Sequence variants of a minibinder against a UspA domain-containing protein

The target is a UspA domain-containing protein from Alphaproteobacteria.

Target sequence: MNNDPVAPESEDRCAEPKGRNDRIFLCVVDNTAECENAVYFAARRTARTGGRLALLYIMEPAEFQHWMSVEEKMREEAREEAESYLQQYSSKVQEWNDEIPTLYVREGKPAETILALINEEPRISILVLGAGTDKKGPGPLVTSIGGKMSGKFPIPITIVPGNLSQEQLDLLT

Starting binder sequence: HKTAYEEALEALAQRLEERYGSELVEGLPFLFWDPENGDNYYVTLIYEDGKLRIEEAQVLSVR

In silico complex, binder last:
């Protein structure tokens, strides 16, 4: 493909909405209260920009490893929980965007799992994360992602505070 | 009259807008790798008079 994109000549009249594109916004889903704001923000941004939404639930490994039958049962329960949260958010996204998001369930440490997925799917162009209401700064997950890539973030990250109302999110998006 | 820091922030904001313009949202933290400086940045953005400014910037994962 061309390394030198052609400069647009019609910038002065660029009022038309952009068409659908291949970029994927990846939003991490969990059971926290701030998760809904992040999913809503990501859904609104994909609708506005023409991108696609993907949701990722990460199952962290169980700490109890004394018996294989217990561990297998715990994984089944964790997967059922992950699928339940993803189905709930998928339904909300369908109501908001009239589109079905791509759903990912993975098992592992969060930073490593996110990085593996980004490498596996090159169309993921932005990561959307929720944040707690009383913290500034990037948090442990973002720091871990930066450390794993020798300090280089592979894609940009948007942090969505959990204390914003939907009205405030609507103004931002 | 601008300090070197202020000039660096303006240059960073320009590169950020050129690279991610449609992905930027005023008032939210945005984290990205800047190849020119070789660092990750945690920034908060504001638009003033149609021009992007960085309200706050922090270097992350410098090591």
């Amino acid at each position: 493909m061309n390394n030198d994109p052609v400069a647009p000549e019609s910038e002065d009249r660029c009022a038309e909405p952009k068409g659908r594109n291949d970029r994927i916004f990846l939003c991490v889903v969990d059971n926290t209260a701030e998760c809904e704001n992040a999913v809503y923000f990501a859904a609104r941004r994909t609708a506005r920009t023409g991108g696609r939404l993907a949701l990722l639930y990460i199952m962290e490994p169980a700490e109890f490893q004394h018996w294989m039958s217990v561990e297998e049962k715990m994984r089944e329960e964790a997967r059922e929980e992950a699928e339940s949260y993803l189905q709930q958010y998928s339904s909300k996204v369908q109501e908001w965007n009239d589109e079905i998001p791509t759903l990912y369930v993975r098992e592992g440490k969060p930073a490593e799992t996110i990085l593996a997925l980004i490498n596996e799917e090159p169309r993921i162009s932005i990561l959307v994360l929720g944040a707690g209401t009383d913290k500034k700064g990037p948090g442990p997950l973002v720091t871990s992602i930066g450390g794993k890539m020798s300090g280089k973030f592979p894609i940009p990250i948007t942090i969505v505070p959990g204390n914003l109302s939907q009205e405030q999110l609507d103004l931002l998006t | 009259h601008k300090t070197a820091y202020e000039e660096a922030l303006e240059a960073l904001a320009q590169r950020l807008e050129e690279r991610y313009g449609s992905e930027l949202v005023e008032g939210l933290p945005f984290l990205f790798w800047d190849p020119e400086n070789g660092d990750n940045y945690y920034v908060t953005l504001i638009y003033e008079d149609g021009k992007l400014r960085i309200e706050e910037a922090q270097v992350l994962s410098v090591r």

All structures and binding outcomes here are computed predictions, and none comes from an experiment.

1. Val25, in a binder loop, rests against the target's Phe41, Arg45 and Leu172. What does the mutation V25W do to the starting design? Result: The modelled interaction gets weaker, and the start remains the working design. The variant has no reliable pose from which to read contacts, but tryptophan is probably too bulky for the space valine occupies against these helical residues.

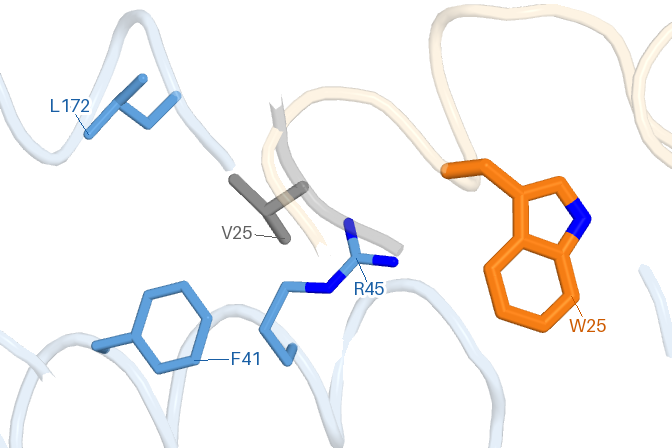
V25W laid onto the earlier design's pose, with the old side chain in gray, the new one in orange, and the target's Phe41, Arg45 and Leu172 in blue. Only one of the repeated predictions is pictured each time, with dashes for its possible hydrogen bonds; a bond that most other predictions lack is treated as absent in the text.

2. Trp33, on the binder's first strand, lies against Gly151 and Lys152 in a target loop. How does W33R fare? Result: It weakens the modelled interaction and is set aside. The binder's placement becomes uncertain. Arginine gives up the broad indole surface and may bring an unwelcome positive charge near the target's Lys152.

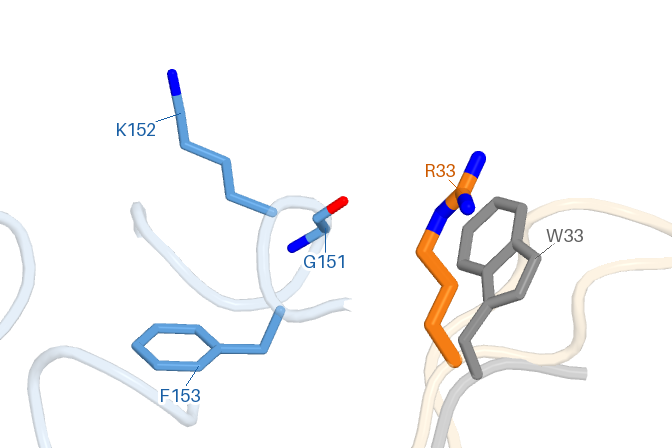
W33R beside the target's Gly151, Lys152 and Phe153.

3. On the same strand, the binder's Leu31 contacts the target's Val142, Phe153, Ile157 and Ile159, and its backbone hydrogen-bonds to that of Ile157. What follows from L31Y? Result: The modelled interaction is weaker, so leucine stays. No dependable bound arrangement emerges. This nonpolar patch plausibly has trouble accommodating a larger, rigid ring tipped with a hydroxyl.

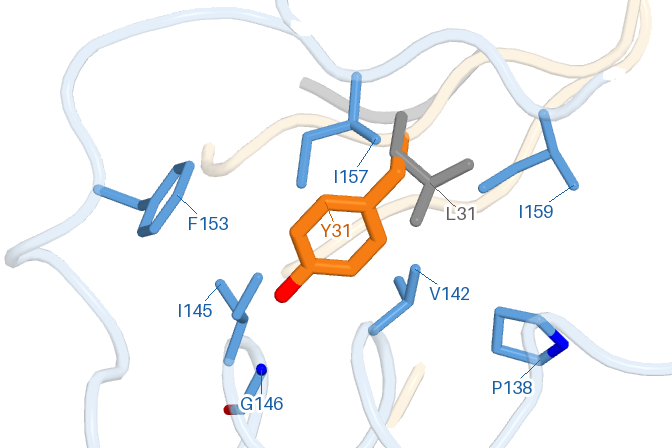
L31Y among target residues including Val142, Ile145, Phe153, Ile157 and Ile159.

4. Asn40, on the binder's second strand, hydrogen-bonds to the target backbone at Gly151 and Phe153 and also leans on Phe153. What is the effect of N40V? Result: This round gives a weaker modelled interaction, and the mutation is dropped. The pose is unresolved, but valine's side chain cannot form hydrogen bonds, so losing the amide is a likely cause.

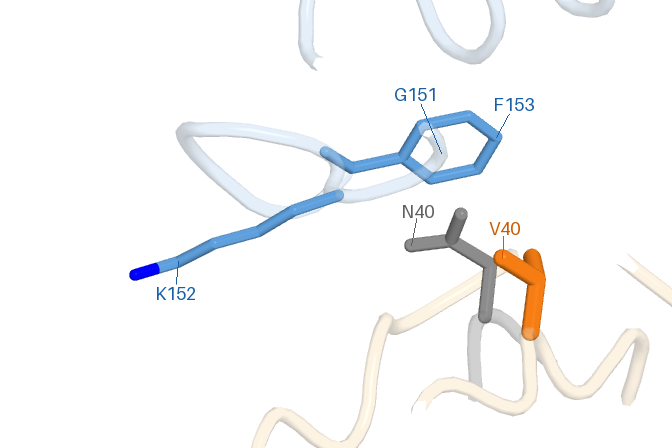
N40V laid onto the earlier design's pose, near the target's Gly151, Lys152 and Phe153.

5. Ser61, in a loop near the binder's C-terminus, only grazes the target's Gly146 and Gly147. What happens with S61Y? Result: The modelled interaction is about the same, and the working design keeps serine. Tyrosine finds no consistent partner on the target, although elsewhere the binder's Glu23 gains packing against the target's Arg23. Position 61 seems peripheral to the interface.

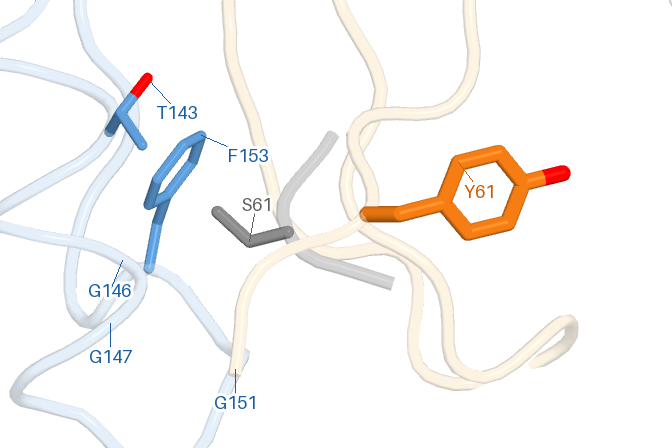
S61Y with target residues including Thr143, Gly146 and Gly147.

6. The binder's Asn40 still bonds to the backbone of the target's Gly151 and Phe153. Leucine is closer to asparagine in shape than valine is, so how does N40L compare with the working design? Result: The modelled interaction weakens, and asparagine is retained. This variant cannot be placed with confidence either. Together, the two nonpolar replacements suggest that hydrogen bonding matters more here than filling space.

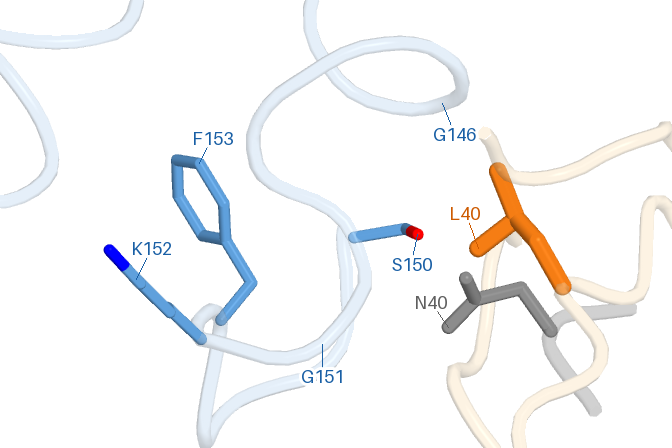
N40L near the target's Gly146 and the stretch from Ser150 to Phe153.

7. Phe32, on the binder's first strand, makes only glancing contact with the target's Phe153 and Pro156. What does F32S do? Result: A weaker modelled interaction leaves the working design as it was. There is no trustworthy pose, and the faint original contacts do not explain the loss. One possibility is that a nonpolar side chain here supports the binder's own strand or fold.

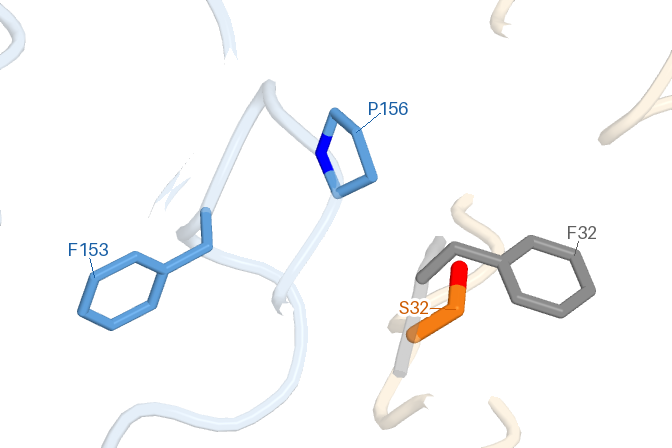
F32S next to the target's Phe153 and Pro156.

8. The binder's loop residue Leu28 sits against the target's Phe41, Pro161 and Leu172. What comes of moving the side chain's branch point with L28I? Result: The modelled interaction gets stronger, and L28I enters the working design. Ile28 keeps the target's Phe41 and Leu172 but loses Pro161, while the binder's Pro29 stops packing against the target's Ile159. These contacts do not account for the gain. Branching nearer the backbone may steady the loop or fit the surface better.

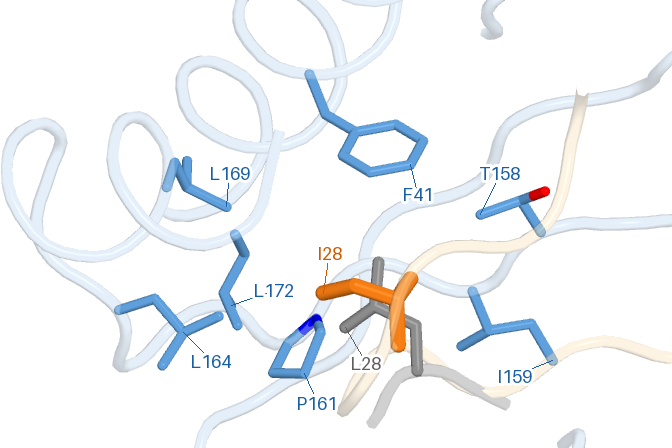
L28I with target residues including Phe41, Ile159, Pro161 and Leu172.

9. Phe30, on the binder's first strand, touches the target's Pro156. How does adding a hydroxyl through F30Y play out? Result: It strengthens the modelled interaction, making the working design L28I+F30Y. Tyr30 lies against the target's Thr158 instead of Pro156. A ring with a polar tip may suit the partly polar threonine, though no new hydrogen bond is seen.

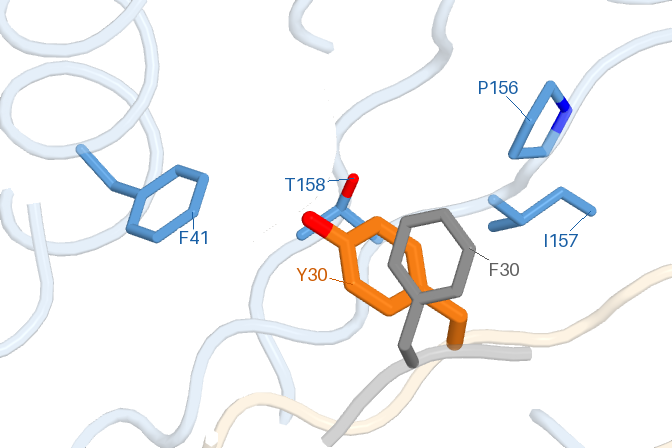
F30Y beside the target's Phe41, Pro156, Ile157 and Thr158.

10. In the working design, the binder's loop residue Glu23 forms a salt bridge with the target's Arg23 and packs against that arginine and Ile126. What happens when E23D shortens the side chain? Result: The modelled interaction grows stronger, and the working design becomes E23D+L28I+F30Y. Asp23 keeps those contacts and adds packing with the target's Phe25 and a backbone hydrogen bond to its Arg45. The binder's Arg19 loses a backbone hydrogen bond to the target's Arg23. The shorter acid probably lets the loop settle closer while preserving the charge pair.

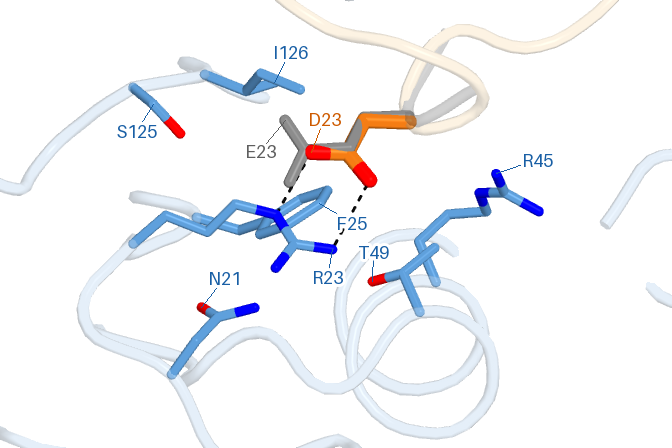
E23D among target residues including Arg23, Phe25, Arg45 and Ile126.

11. The binder's Phe32 now rests on the target's Pro156. What is the outcome of F32V? Result: The modelled interaction is essentially unchanged, and the mutation is not carried forward. Valine still reaches Pro156, although the binder's Trp33 loses contact with the target's Lys152. Taken with the earlier serine variant, this suggests that position 32 needs a nonpolar, strand-friendly residue but not necessarily a ring.

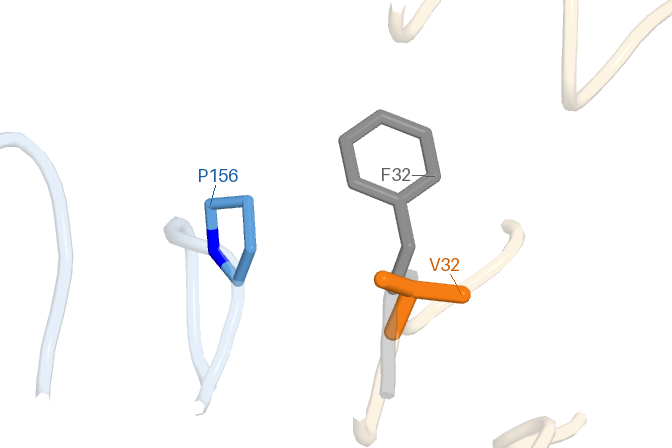
F32V next to the target's Pro156.

12. The binder's Trp33 lies along the target's Lys152. How does W33I, with a smaller, aliphatic side chain, perform? Result: The modelled interaction gets weaker, so tryptophan stays. Ile33 touches the target's Ser150, Gly151 and Phe153 in place of Lys152, and the binder's Tyr20 picks up the target's Ile126. Since arginine also fell short, the broad, flat indole appears to provide something these new contacts cannot replace.

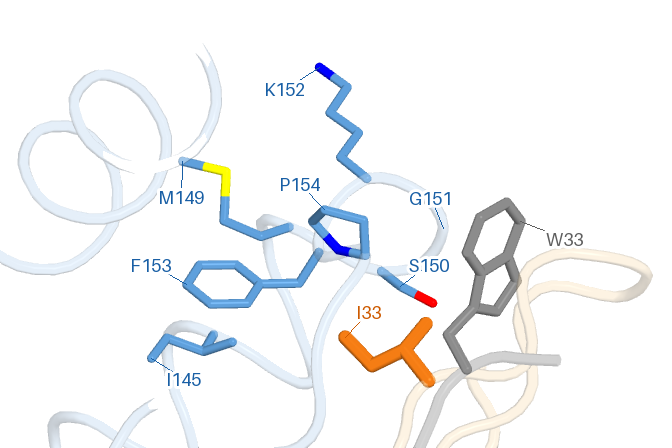
W33I with the target's Ile145 and the stretch from Met149 to Pro154.

13. The binder's loop residue Ser22 makes a backbone hydrogen bond to the target's Arg45. What does removing its side chain with S22G do? Result: The modelled interaction holds roughly level, and serine is kept. Glycine makes the same bond, which needs no side chain, and this probably explains the tolerance. The binder's Asp23 loses its own backbone bond to Arg45 at little apparent cost.

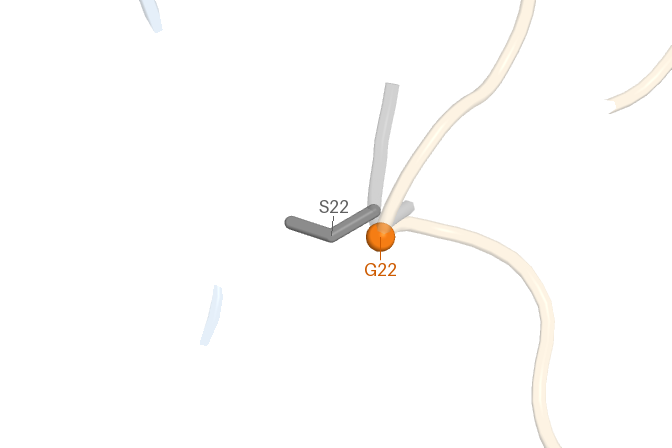
S22G, with no target residue close enough to be drawn.

14. The binder's Val25 now contacts the target's Phe41 and Arg45. What follows when V25M supplies a longer, flexible side chain? Result: The modelled interaction becomes much weaker, and valine remains. Methionine keeps both partners and also reaches the target's Leu172 and Thr173, so lost contacts are not the explanation. As with tryptophan, the extra size may keep the loop from seating well.

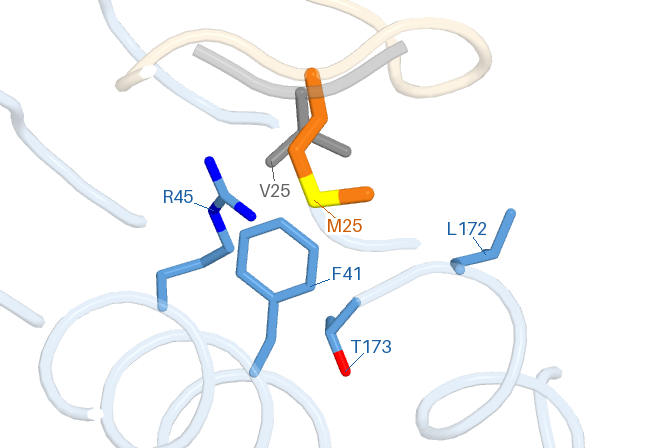
V25M beside the target's Phe41, Arg45, Leu172 and Thr173.

15. The binder's Asp23 touches the target's Arg23, Phe25 and Ile126, with a salt bridge to Arg23 and a backbone hydrogen bond to Arg45. How does D23S fare? Result: The modelled interaction is far weaker, so aspartate stays. Serine retains only the Ile126 contact, though the binder's Arg19 regains its backbone bond to the target's Arg23. The missing salt bridge and packing are the likely causes, since losing the Arg45 bond mattered little in round 13.

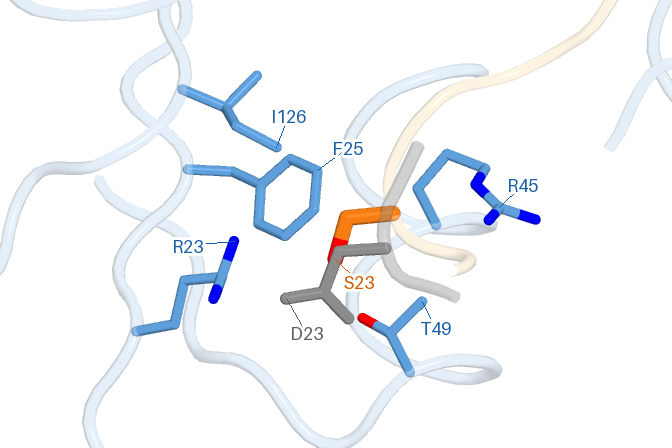
D23S among the target's Arg23, Phe25, Arg45, Thr49 and Ile126.

16. The binder's Ile28 nestles against the target's Phe41 and Leu172. What is the effect of I28W? Result: The modelled interaction weakens sharply, and the mutation is discarded. The binder has no well-defined position on the target. A site that accepts leucine and prefers isoleucine probably lacks room for an indole.

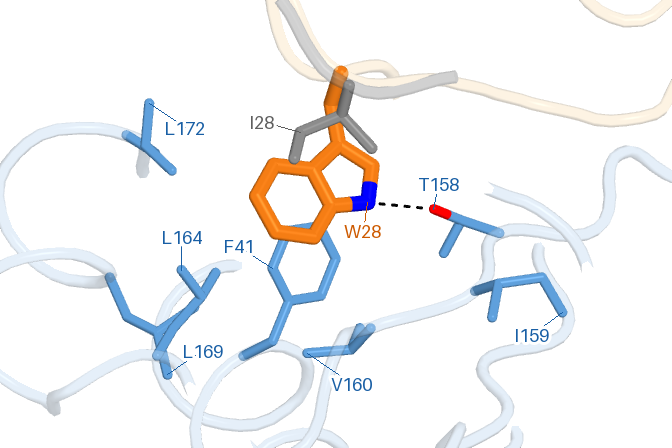
I28W with target residues including Phe41, Ile159, Leu164 and Leu172.

The best design overall is E23D+L28I+F30Y, with a confidently predicted interface and a modelled interaction far stronger than that of the start.

Final binder sequence: HKTAYEEALEALAQRLEERYGSDLVEGIPYLFWDPENGDNYYVTLIYEDGKLRIEEAQVLSVR

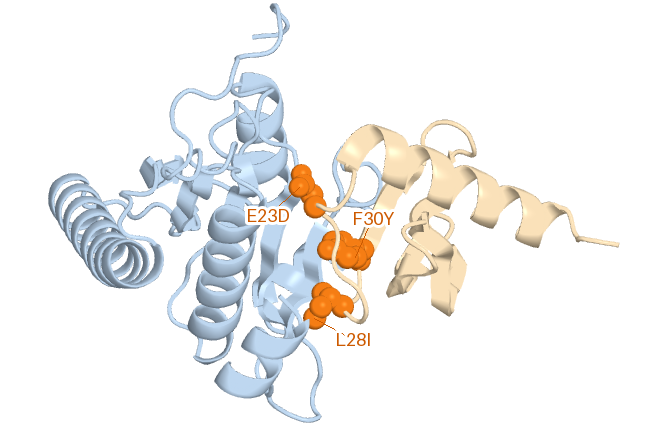
The whole final complex, with the target in pale blue, the binder in pale orange, and the side chains of E23D+L28I+F30Y as orange spheres.

For this target, the predictions favor a closely fitted binder loop leading into a paired strand. In the loop, they prefer an acid at position 23, aspartate over glutamate, facing the target's Arg23. Compact, branched nonpolar residues, the binder's Val25 and Ile28, suit the surface around the target's Phe41. The backbones of the binder's Pro29 and Leu31 then pair with the target's Ile159 and Ile157, respectively. Along that binder strand, the favored side chains are tyrosine at 30 against the target's Thr158, leucine at 31 against Ile145 and Ile157, phenylalanine or valine at 32 against Pro156, and tryptophan at 33 against Lys152. The binder's Asn40 adds a hydrogen bond to the target backbone at Gly151.

Binder positions 22 and 61 tolerate the mutations tried. The predictions disfavor larger side chains at 25, 28 and 31, serine at 23 or 32, arginine or isoleucine at 33, and nonpolar replacements at 40.